# Mutating a minibinder against a thioesterase domain-containing protein

The target was a thioesterase domain-containing protein from Hypocreomycetidae.

Target sequence: MVMDRDTLENGTPVEKITSWLNLGKNDDGHFTVGDWTAPLVPFIKVVSASAEMPHPHVVFSYTVQPDHCNRMNSLHGGCAASLFDWCTTLPLALICKPGFWMYMGVSRTLNVTYMRPAKSGEEVLIECEIIQVGKNLATLRGVMRRKSDGQILSVCEHGKVSTDPPVSKI

Starting binder sequence: MSNRERFFKALLAMIVGDRIDENSPLYKRIEREVLRLAEKYPNVKELMREMYRLLDRYAEEIEEEARR

Predicted starting complex, target first:
Amino acid sequence: MVMDRDTLENGTPVEKITSWLNLGKNDDGHFTVGDWTAPLVPFIKVVSASAEMPHPHVVFSYTVQPDHCNRMNSLHGGCAASLFDWCTTLPLALICKPGFWMYMGVSRTLNVTYMRPAKSGEEVLIECEIIQVGKNLATLRGVMRRKSDGQILSVCEHGKVSTDPPVSKI
Amino acid sequence: MSNRERFFKALLAMIVGDRIDENSPLYKRIEREVLRLAEKYPNVKELMREMYRLLDRYAEEIEEEARR
């Protein structure tokens, strides 16, 4: 996979999301130190992606790792929140351009509701959708679902504020 | 070169590549500074903030070059 302007501007939805997901990956296959989500990324796969308006969406798969679990051998709530944080942001890469969500913004709210545990070794789908995006604010949603039976395990609402500089200044 | 470096080179091209020649001395100077920021700031949010500041410092030169 090539990280260049053409891929970021003109790639398929899956190519665009994959590029952003691997932003921190070095040529030796390791991720850059100091990136909070880097230890999670190797276990996340892009299943599908669509830039179709009004609600661009991306589906990821993730397999729960022992190192990401609480003492009950279930996905730690903080890890689930971190997965939602990054995964629900990534659909913005499908509609971003200089001056419009290219910098992915910053989180204002991140609300996760946990309903059922995700056990170590289970594969889950993380279904992410842009609910609304404007110049300054984005509302994003995610659903974590057990792949084997389709049960919803947790849900997320994620509010972000844009941090892009105005293009006219450049 | 890391994916971070490739990404920020691509981002620079997307922001200013249609305004000034990518082979020009000015573009090459800005690109070199962007790559130095990528080495200095492993945190992506900090790097993006510093790239914004860098481009703001060069804004007048970029406009002058683009008008040629």
């Amino acid at each position: 996979m090539v990280m260049d302007r053409d891929t970021l501007e003109n790639g398929t939805p899956v190519e665009k999301i994959t590029s952003w997901l691997n932003l921190g990956k070095n040529d030796d296959g390791h991720f850059t130190v100091g990136d909070w989500t880097a230890p999670l990324v190797p276990f996340i796969k892009v299943v599908s992606a669509s830039a179709e308006m009004p609600h661009p969406h991306v589906v990821f798969s993730y397999t729960v790792q022992p190192d990401h679990c609480n003492r009950m051998n279930s996905l730690h709530g903080g890890c689930a929140a971190s997965l939602f944080d990054w995964c629900t942001t990534l659909p913005l890469a499908l509609i971003c351009k200089p001056g419009f969500w290219m910098y992915m913004g910053v989180s204002r709210t991140l609300n996760v509701t946990y309903m059922r545990p995700a056990k170590s070794g289970e594969e889950v789908l993380i279904e992410c959708e842009i609910i609304q995006v404007g110049k300054n604010l984005a509302t994003l949603r995610g659903v974590m679902r057990r792949k084997s039976d389709g049960q919803i395990l947790s849900v997320c609402e994620h509010g972000k504020v844009s941090t892009d500089p105005p293009v006219s200044k450049i | 070169m890391s994916n971070r470096e490739r990404f920020f080179k691509a981002l620079l091209a997307m922001i200013v590549g249609d305004r000034i020649d990518e082979n020009s001395p000015l573009y090459k100077r800005i690109e070199r500074e962007v790559l130095r920021l990528a080495e200095k700031y492993p945190n992506v949010k900090e790097l993006m903030r510093e790239m914004y500041r860098l481009l703001d410092r060069y804004a007048e030169e970029i406009e002058e070059e683009a008008r040629r």

All structures and all verdicts on binding here came from computation, not measurement.

Mutant 1. For binding to the target, the binder mutations E22W and Y52W were together predicted to be detrimental. In the starting design, which was the first baseline, loop residue E22 had only grazed target R5, while Y52 on helix 3 had rested against target Y103 and P165. The mutant could not be placed confidently on the target, so contacts could not show which bulky tryptophan was responsible.

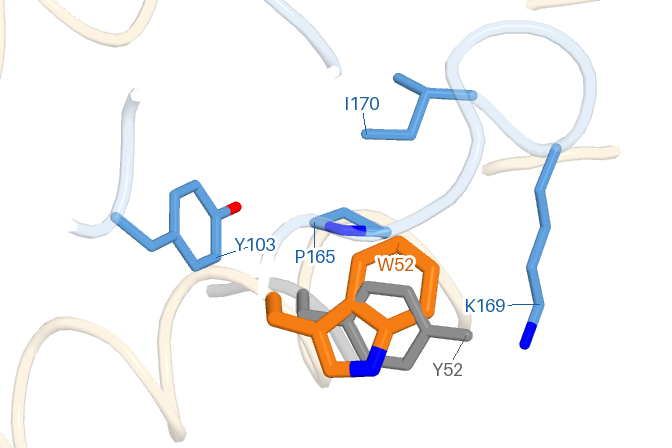
Y52W near target Y103 and P165, with the old side chain in gray, the new one in orange and target residues in blue. In every panel, a dashed line is a polar contact in that particular model; only those that persist from model to model count as bonds in the text.

Mutant 2. The modelled interaction between the target and the A10N, R19V, E22Q, K45Y mutant suffered, and no reliable pose emerged. On binder helix 1, A10 had sat against target D4 and R5, and R19 had hydrogen-bonded to the backbone of target I170. Asparagine may have crowded the first site, and a valine side chain cannot donate that bond. Binder E22 and K45 had made little or no contact.

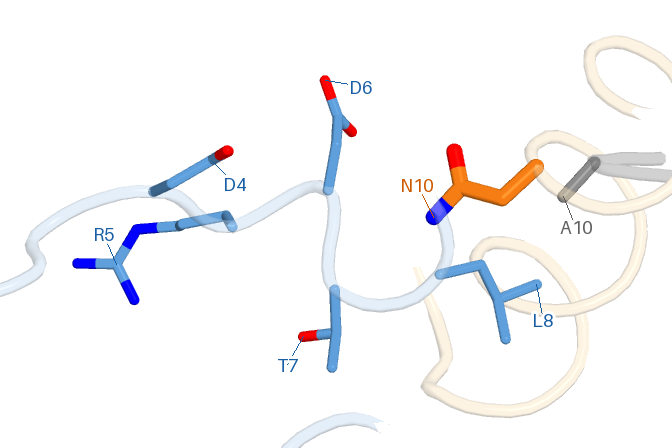
A10N beside target D4, R5 and L8.

Mutant 3. R4K with M14W left the binder's predicted hold on the target far tighter than the baseline's. On helix 1, M14 had touched target R5, L8, E9 and M102. Tryptophan kept these neighbours and also reached target C96, K97 and P98, suggesting that its broad rings filled space that methionine had left open. Binder position 4 retained its backbone hydrogen bond to target L23. W14 looked the likelier contributor, though it was not tested alone. Both mutations entered the baseline.

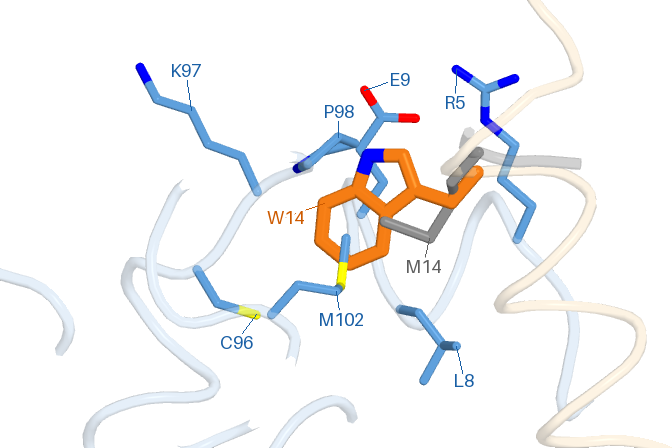
M14W among target R5, L8, E9, C96, K97, P98 and M102.

Mutant 4. In the W14K, N43Y mutant, the computed bond with the target was far weaker than in the baseline. Lysine put a slender, charged chain where tryptophan had covered target L8, P98 and M102, and target R5 and K97 may have repelled it. Binder loop residue N43 had only brushed target G34 and D35. Without a dependable pose, this explanation remained an inference.

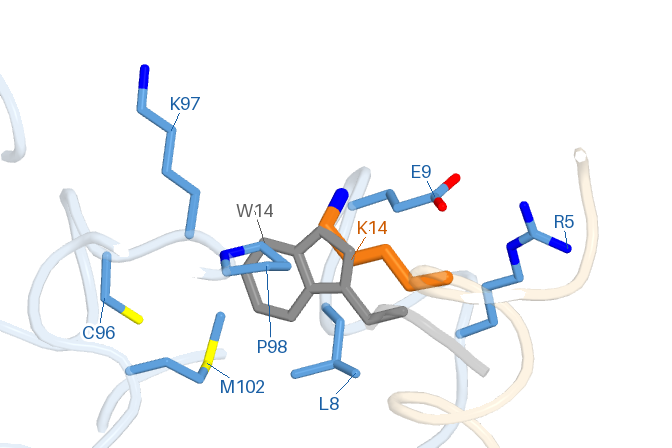
W14K with target R5, L8, K97, P98 and M102.

Mutant 5. N3Q with W14N was predicted to be highly detrimental to binding. At the start of helix 1, N3 had hydrogen-bonded to the backbone of target N22 and K25, a geometry that the longer glutamine might disturb. Asparagine at binder position 14 offered little of tryptophan's nonpolar surface. The modelled complex was too uncertain to separate these possibilities.

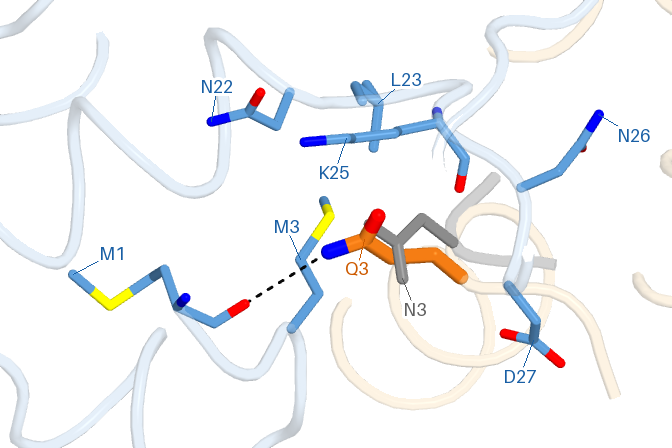
N3Q near target M3, N22, L23 and K25.

Mutant 6. With N3Y, W14E, L55W and E63Y, the predicted interaction suffered greatly, and the binder found no convincing placement. Glutamate brought a negative charge to the site that W14 had filled, probably a poor match for target L8, E9 and M102. The other mutations added large rings where binder N3 had made hydrogen bonds and where, on helix 3, L55 had met target I170 and E63 had skimmed target S168.

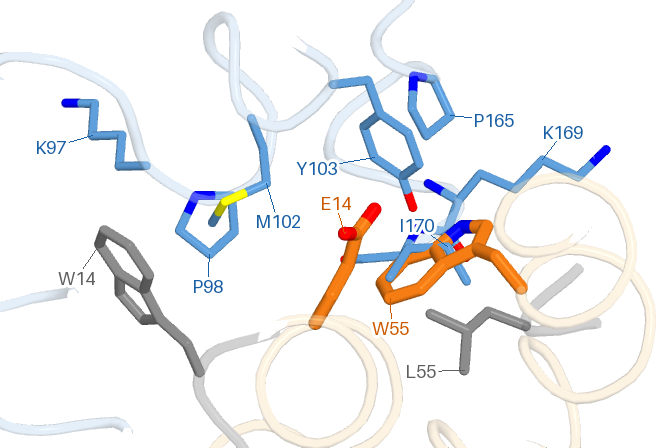
W14E and L55W, laid onto the earlier design's pose, near target P98, M102 and I170.

Mutant 7. K4W, W14Y, M48L and D56E left the modelled hold far looser, with no trustworthy pose. Tyrosine is aromatic but smaller than tryptophan, and may not have spanned the same site. Still, the others could have mattered: binder K4 had adjoined target L23, while on helix 3 M48 had touched target Y103 and D56 had formed a salt bridge with target K169.

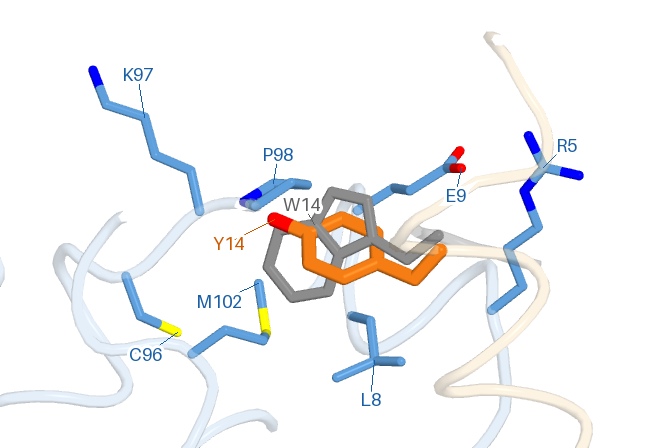
W14Y amid target L8, E9, C96, P98 and M102.

Mutant 8. In the F7I, A59E mutant, predicted binding was far weaker than in the baseline. F7 on helix 1 had lain against target M3, L8, S19, W20 and L23, but isoleucine reached only M3 and L23 of that patch. On helix 3, E59 gained a hydrogen bond to target S168, while D56 lost its salt bridge to target K169. The new polar contact apparently could not offset the losses.

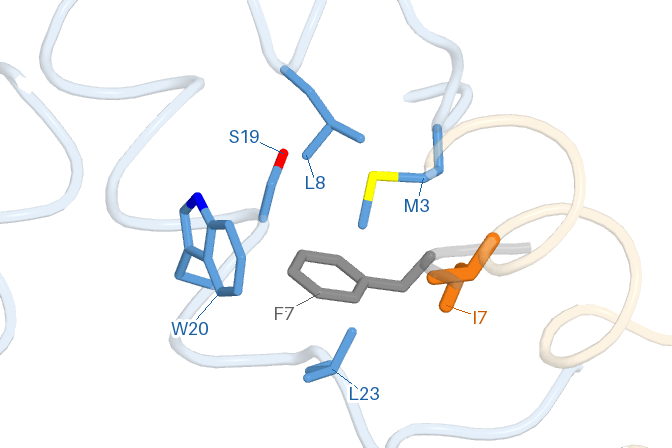
F7I with target M3, L8, S19, W20 and L23.

Mutant 9. For binding, G17D with V44M was computed to be strongly detrimental. D17 on helix 1 made a salt bridge with target R5, which glycine had hardly touched, and position 44 on helix 3 stayed against target L23. Elsewhere some contacts appeared, but binder W14 lost target C96, binder I15 lost target M102, and binder D56 lost its salt bridge. The binder may have shifted into a poorer fit despite the attractive new charge pair.

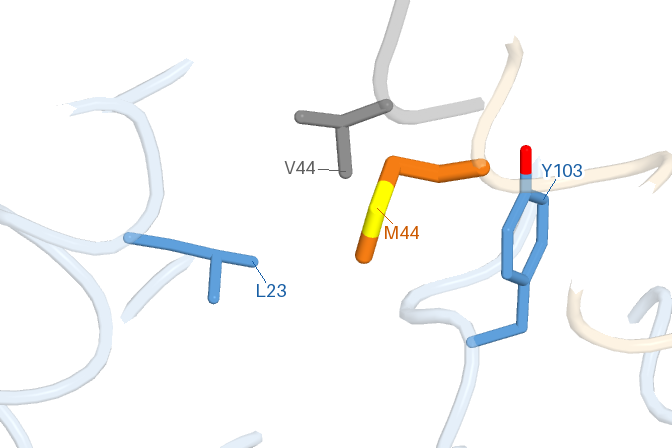
V44M near target L23 and Y103.

Mutant 10. The predicted interaction between the target and the L11F, K45N mutant benefited. L11 on helix 1 had contacted only target M102, whereas phenylalanine also met target W20 and Y103, plausibly good neighbours for an aromatic ring. Binder I15 gained contact with target Y103, and binder M48 with target W20. Position 45 on helix 3 remained peripheral, though a contribution could not be excluded. Both mutations were carried forward.

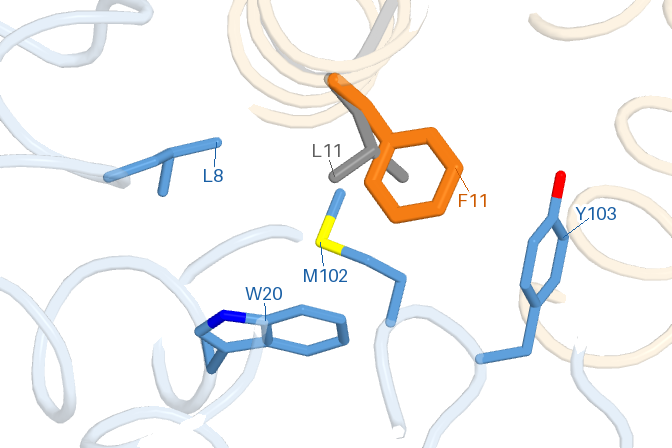
L11F beside target W20, M102 and Y103.

Mutant 11. F11L, A13I, N43D and Y52F left the expected hold far looser than the new baseline's. F11L removed the ring that had reached target W20 and Y103. Binder A13 on helix 1 had engaged target R5, binder N43 had hydrogen-bonded to the backbone of target G34, and Y52F deleted a hydroxyl near target P165. With the mutant's position unresolved, the loss could not be apportioned.

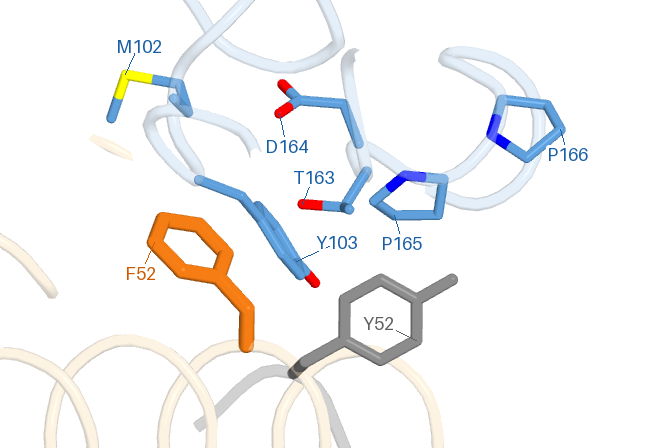
Y52F near target Y103, T163 and P165.

Mutant 12. In the F8I, N43V, Y52F, A59P mutant, the modelled bond was far weaker, and no pose was credible. Valine could not reproduce the side-chain hydrogen bond from binder N43 to target G34. Proline, which lacks a backbone amide hydrogen, may have distorted helix 3. Binder F8 and A59 had scarcely touched the target, but such residues can still support the fold.

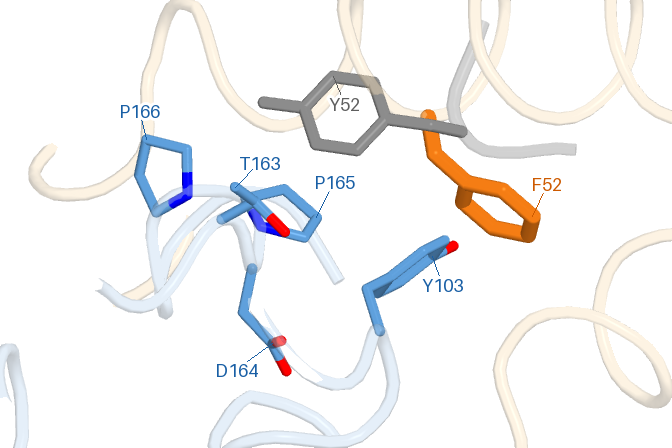
Y52F, superimposed on the earlier design's pose, with target Y103, T163 and P165.

Mutant 13. Together, K4R, F11L and W14M were predicted to be very detrimental. All restored starting residues. Binder position 4 kept its backbone hydrogen bond to target L23, but L11 no longer reached target W20 or Y103, and M14 gave up target R5, C96, K97 and P98. A salt bridge from binder E22 to target R5 appeared, yet seemed a poor substitute for the aromatic packing.

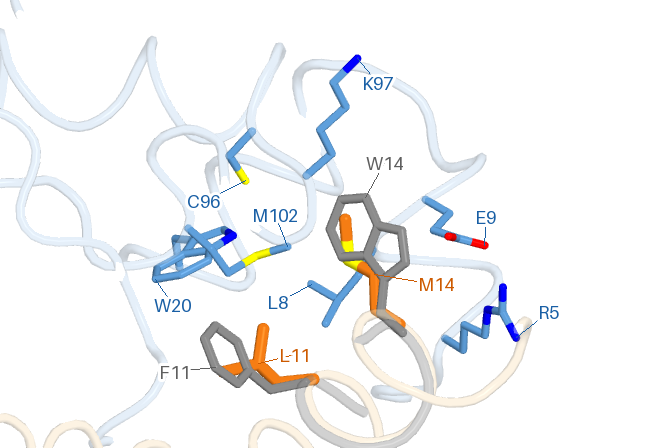
W14M and F11L with target R5, W20, C96, K97 and M102.

Mutant 14. With I15M, G17W, V44R and M48W, the computed interaction suffered badly. Binder I15 on helix 1 had nestled against target M102, Y103 and I170, V44 against target L23, and M48 against target W20 and Y103. Longer or bulkier residues there, plus a tryptophan near target R5, may have overcrowded the interface, although there was no reliable structure to confirm it.

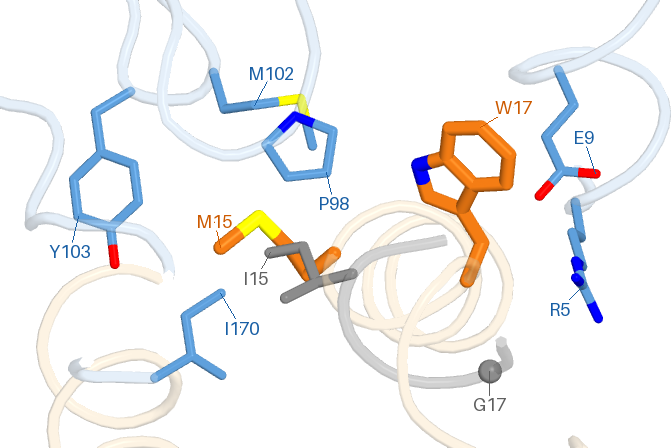
I15M and G17W near target R5, M102, Y103 and I170.

Mutant 15. A13S, A38V and Y52R left the predicted hold tighter. Arginine preserved tyrosine's packing against target Y103 and P165 and added a hydrogen bond to the backbone of target T163, as suits a long chain with a polar tip. Binder S13 engaged target R5 as alanine had, and V38 on helix 2 made no lasting contact. Binder K4 gained hydrogen bonds to target N26 and T32, while binder N3 lost contacts. All three mutations joined the baseline.

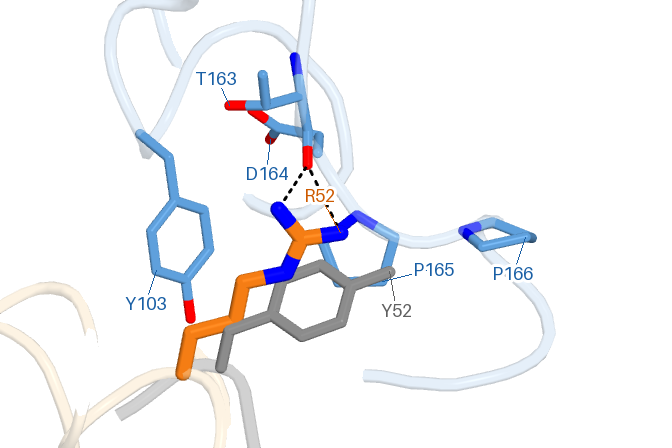
Y52R beside target Y103, T163 and P165.

Mutant 16. In the W14L, E22Q, P42L, V44Y mutant, predicted binding was weaker than in the baseline. Leucine kept contact with target R5, L8, E9 and M102, but lost target C96, K97 and P98 and tryptophan's hydrogen bond to target E9. Binder Q22 stayed marginal, loop residue L42 formed a backbone hydrogen bond with target G34, and Y44 reached target W86. These contacts and leucine's nonpolar character may have cushioned the loss.

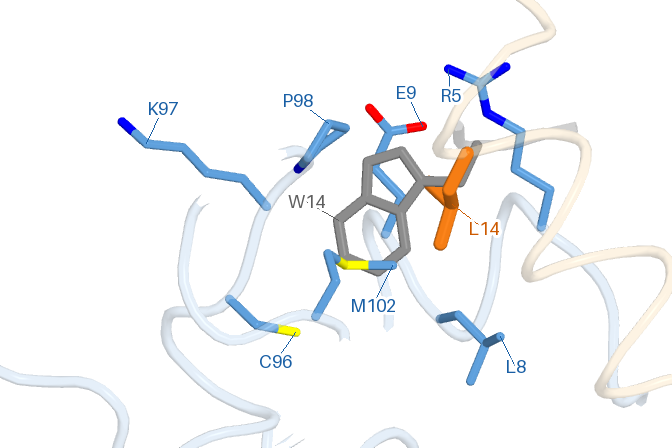
W14L among target R5, L8, E9, C96, K97, P98 and M102.

Mutant 17. For binding, the combination of K4R, F11L and W14Q was predicted to be severely detrimental. Binder R4 lacked lysine's hydrogen bonds to target N26 and T32, L11 lost target Y103, and Q14 touched only target M102. Each mutation thus shed contacts, and new polar links from binder S13 and E22 to target R5 apparently did not compensate.

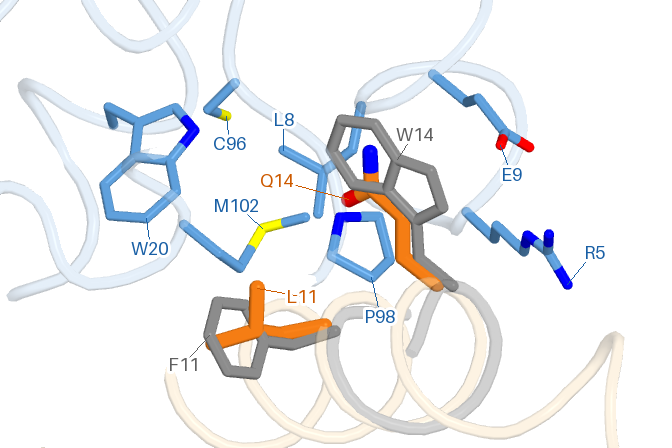
W14Q and F11L with target L8, E9, W20, P98 and M102.

Mutant 18. The modelled interaction between the target and the R29E, V44T, D56M, R68Q mutant benefited. Threonine resembles valine in shape but carries a hydroxyl, and it added a side-chain hydrogen bond to target D35 while giving up contact with target L23. Binder M56 settled against target P165, which aspartate had only grazed. Binder positions 29 and 68 stayed off the interface. T44 and M56 offered the most plausible explanation, though neither was isolated, and all four mutations were kept.

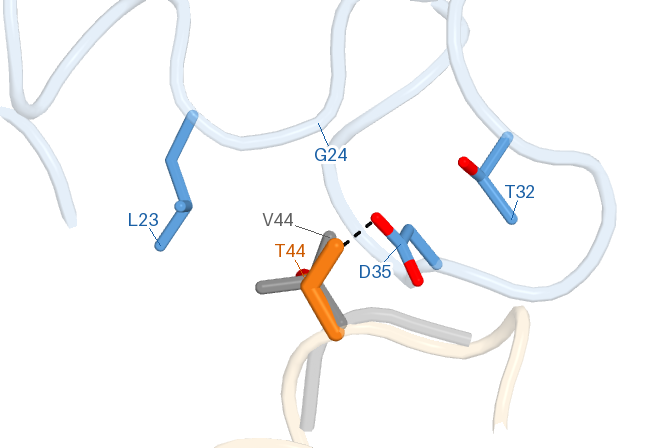
V44T near target L23, T32 and D35.

Mutant 18 was the best design overall, with a confidently modelled interface and far better predicted binding than the start.

Final binder sequence: MSNKERFFKAFLSWIVGDRIDENSPLYKEIEREVLRLVEKYPNTNELMREMRRLLMRYAEEIEEEARQ

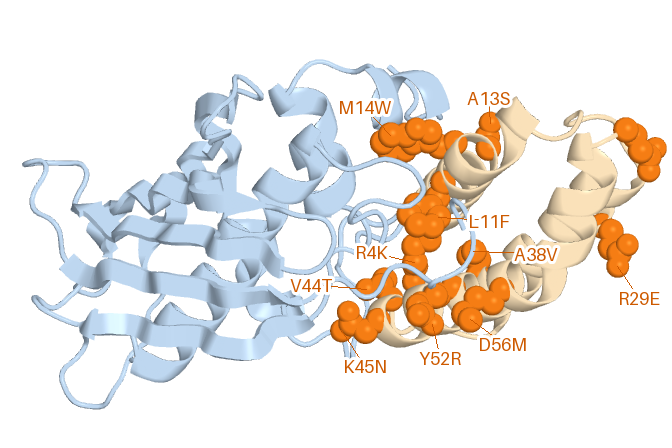
The whole final complex, with the target in pale blue, the binder in pale orange and side chains that differ from the start as orange spheres.

Against this target, the predictions favored an aromatic face on binder helix 1: F7 against target M3, L8, W20 and L23; F11 against target W20, M102 and Y103; and W14 spanning from target R5, L8 and E9 to C96, K97, P98 and M102. Every mutant that replaced one of these rings fared worse, although each carried other mutations too. Around them, the best design had small residues at binder positions 10 and 13, a nonpolar I15, an acidic D18 paired with target R5, and R19 bonded to the backbone of the target's tail.

On helix 3, the predictions favored nonpolar side chains, with M48 against target W20 and Y103, L55 against target I170, and M56 against target P165. They also favored designs with well-placed hydrogen-bond donors, namely binder K4, N43, T44 and R52, which reached target T32, G34, D35 and T163 respectively. They argued against smaller or charged replacements for the aromatic core and, less specifically, against several bulky additions at once or a proline in helix 3. Above all, they disfavored gaining a salt bridge or hydrogen bond at the expense of aromatic packing.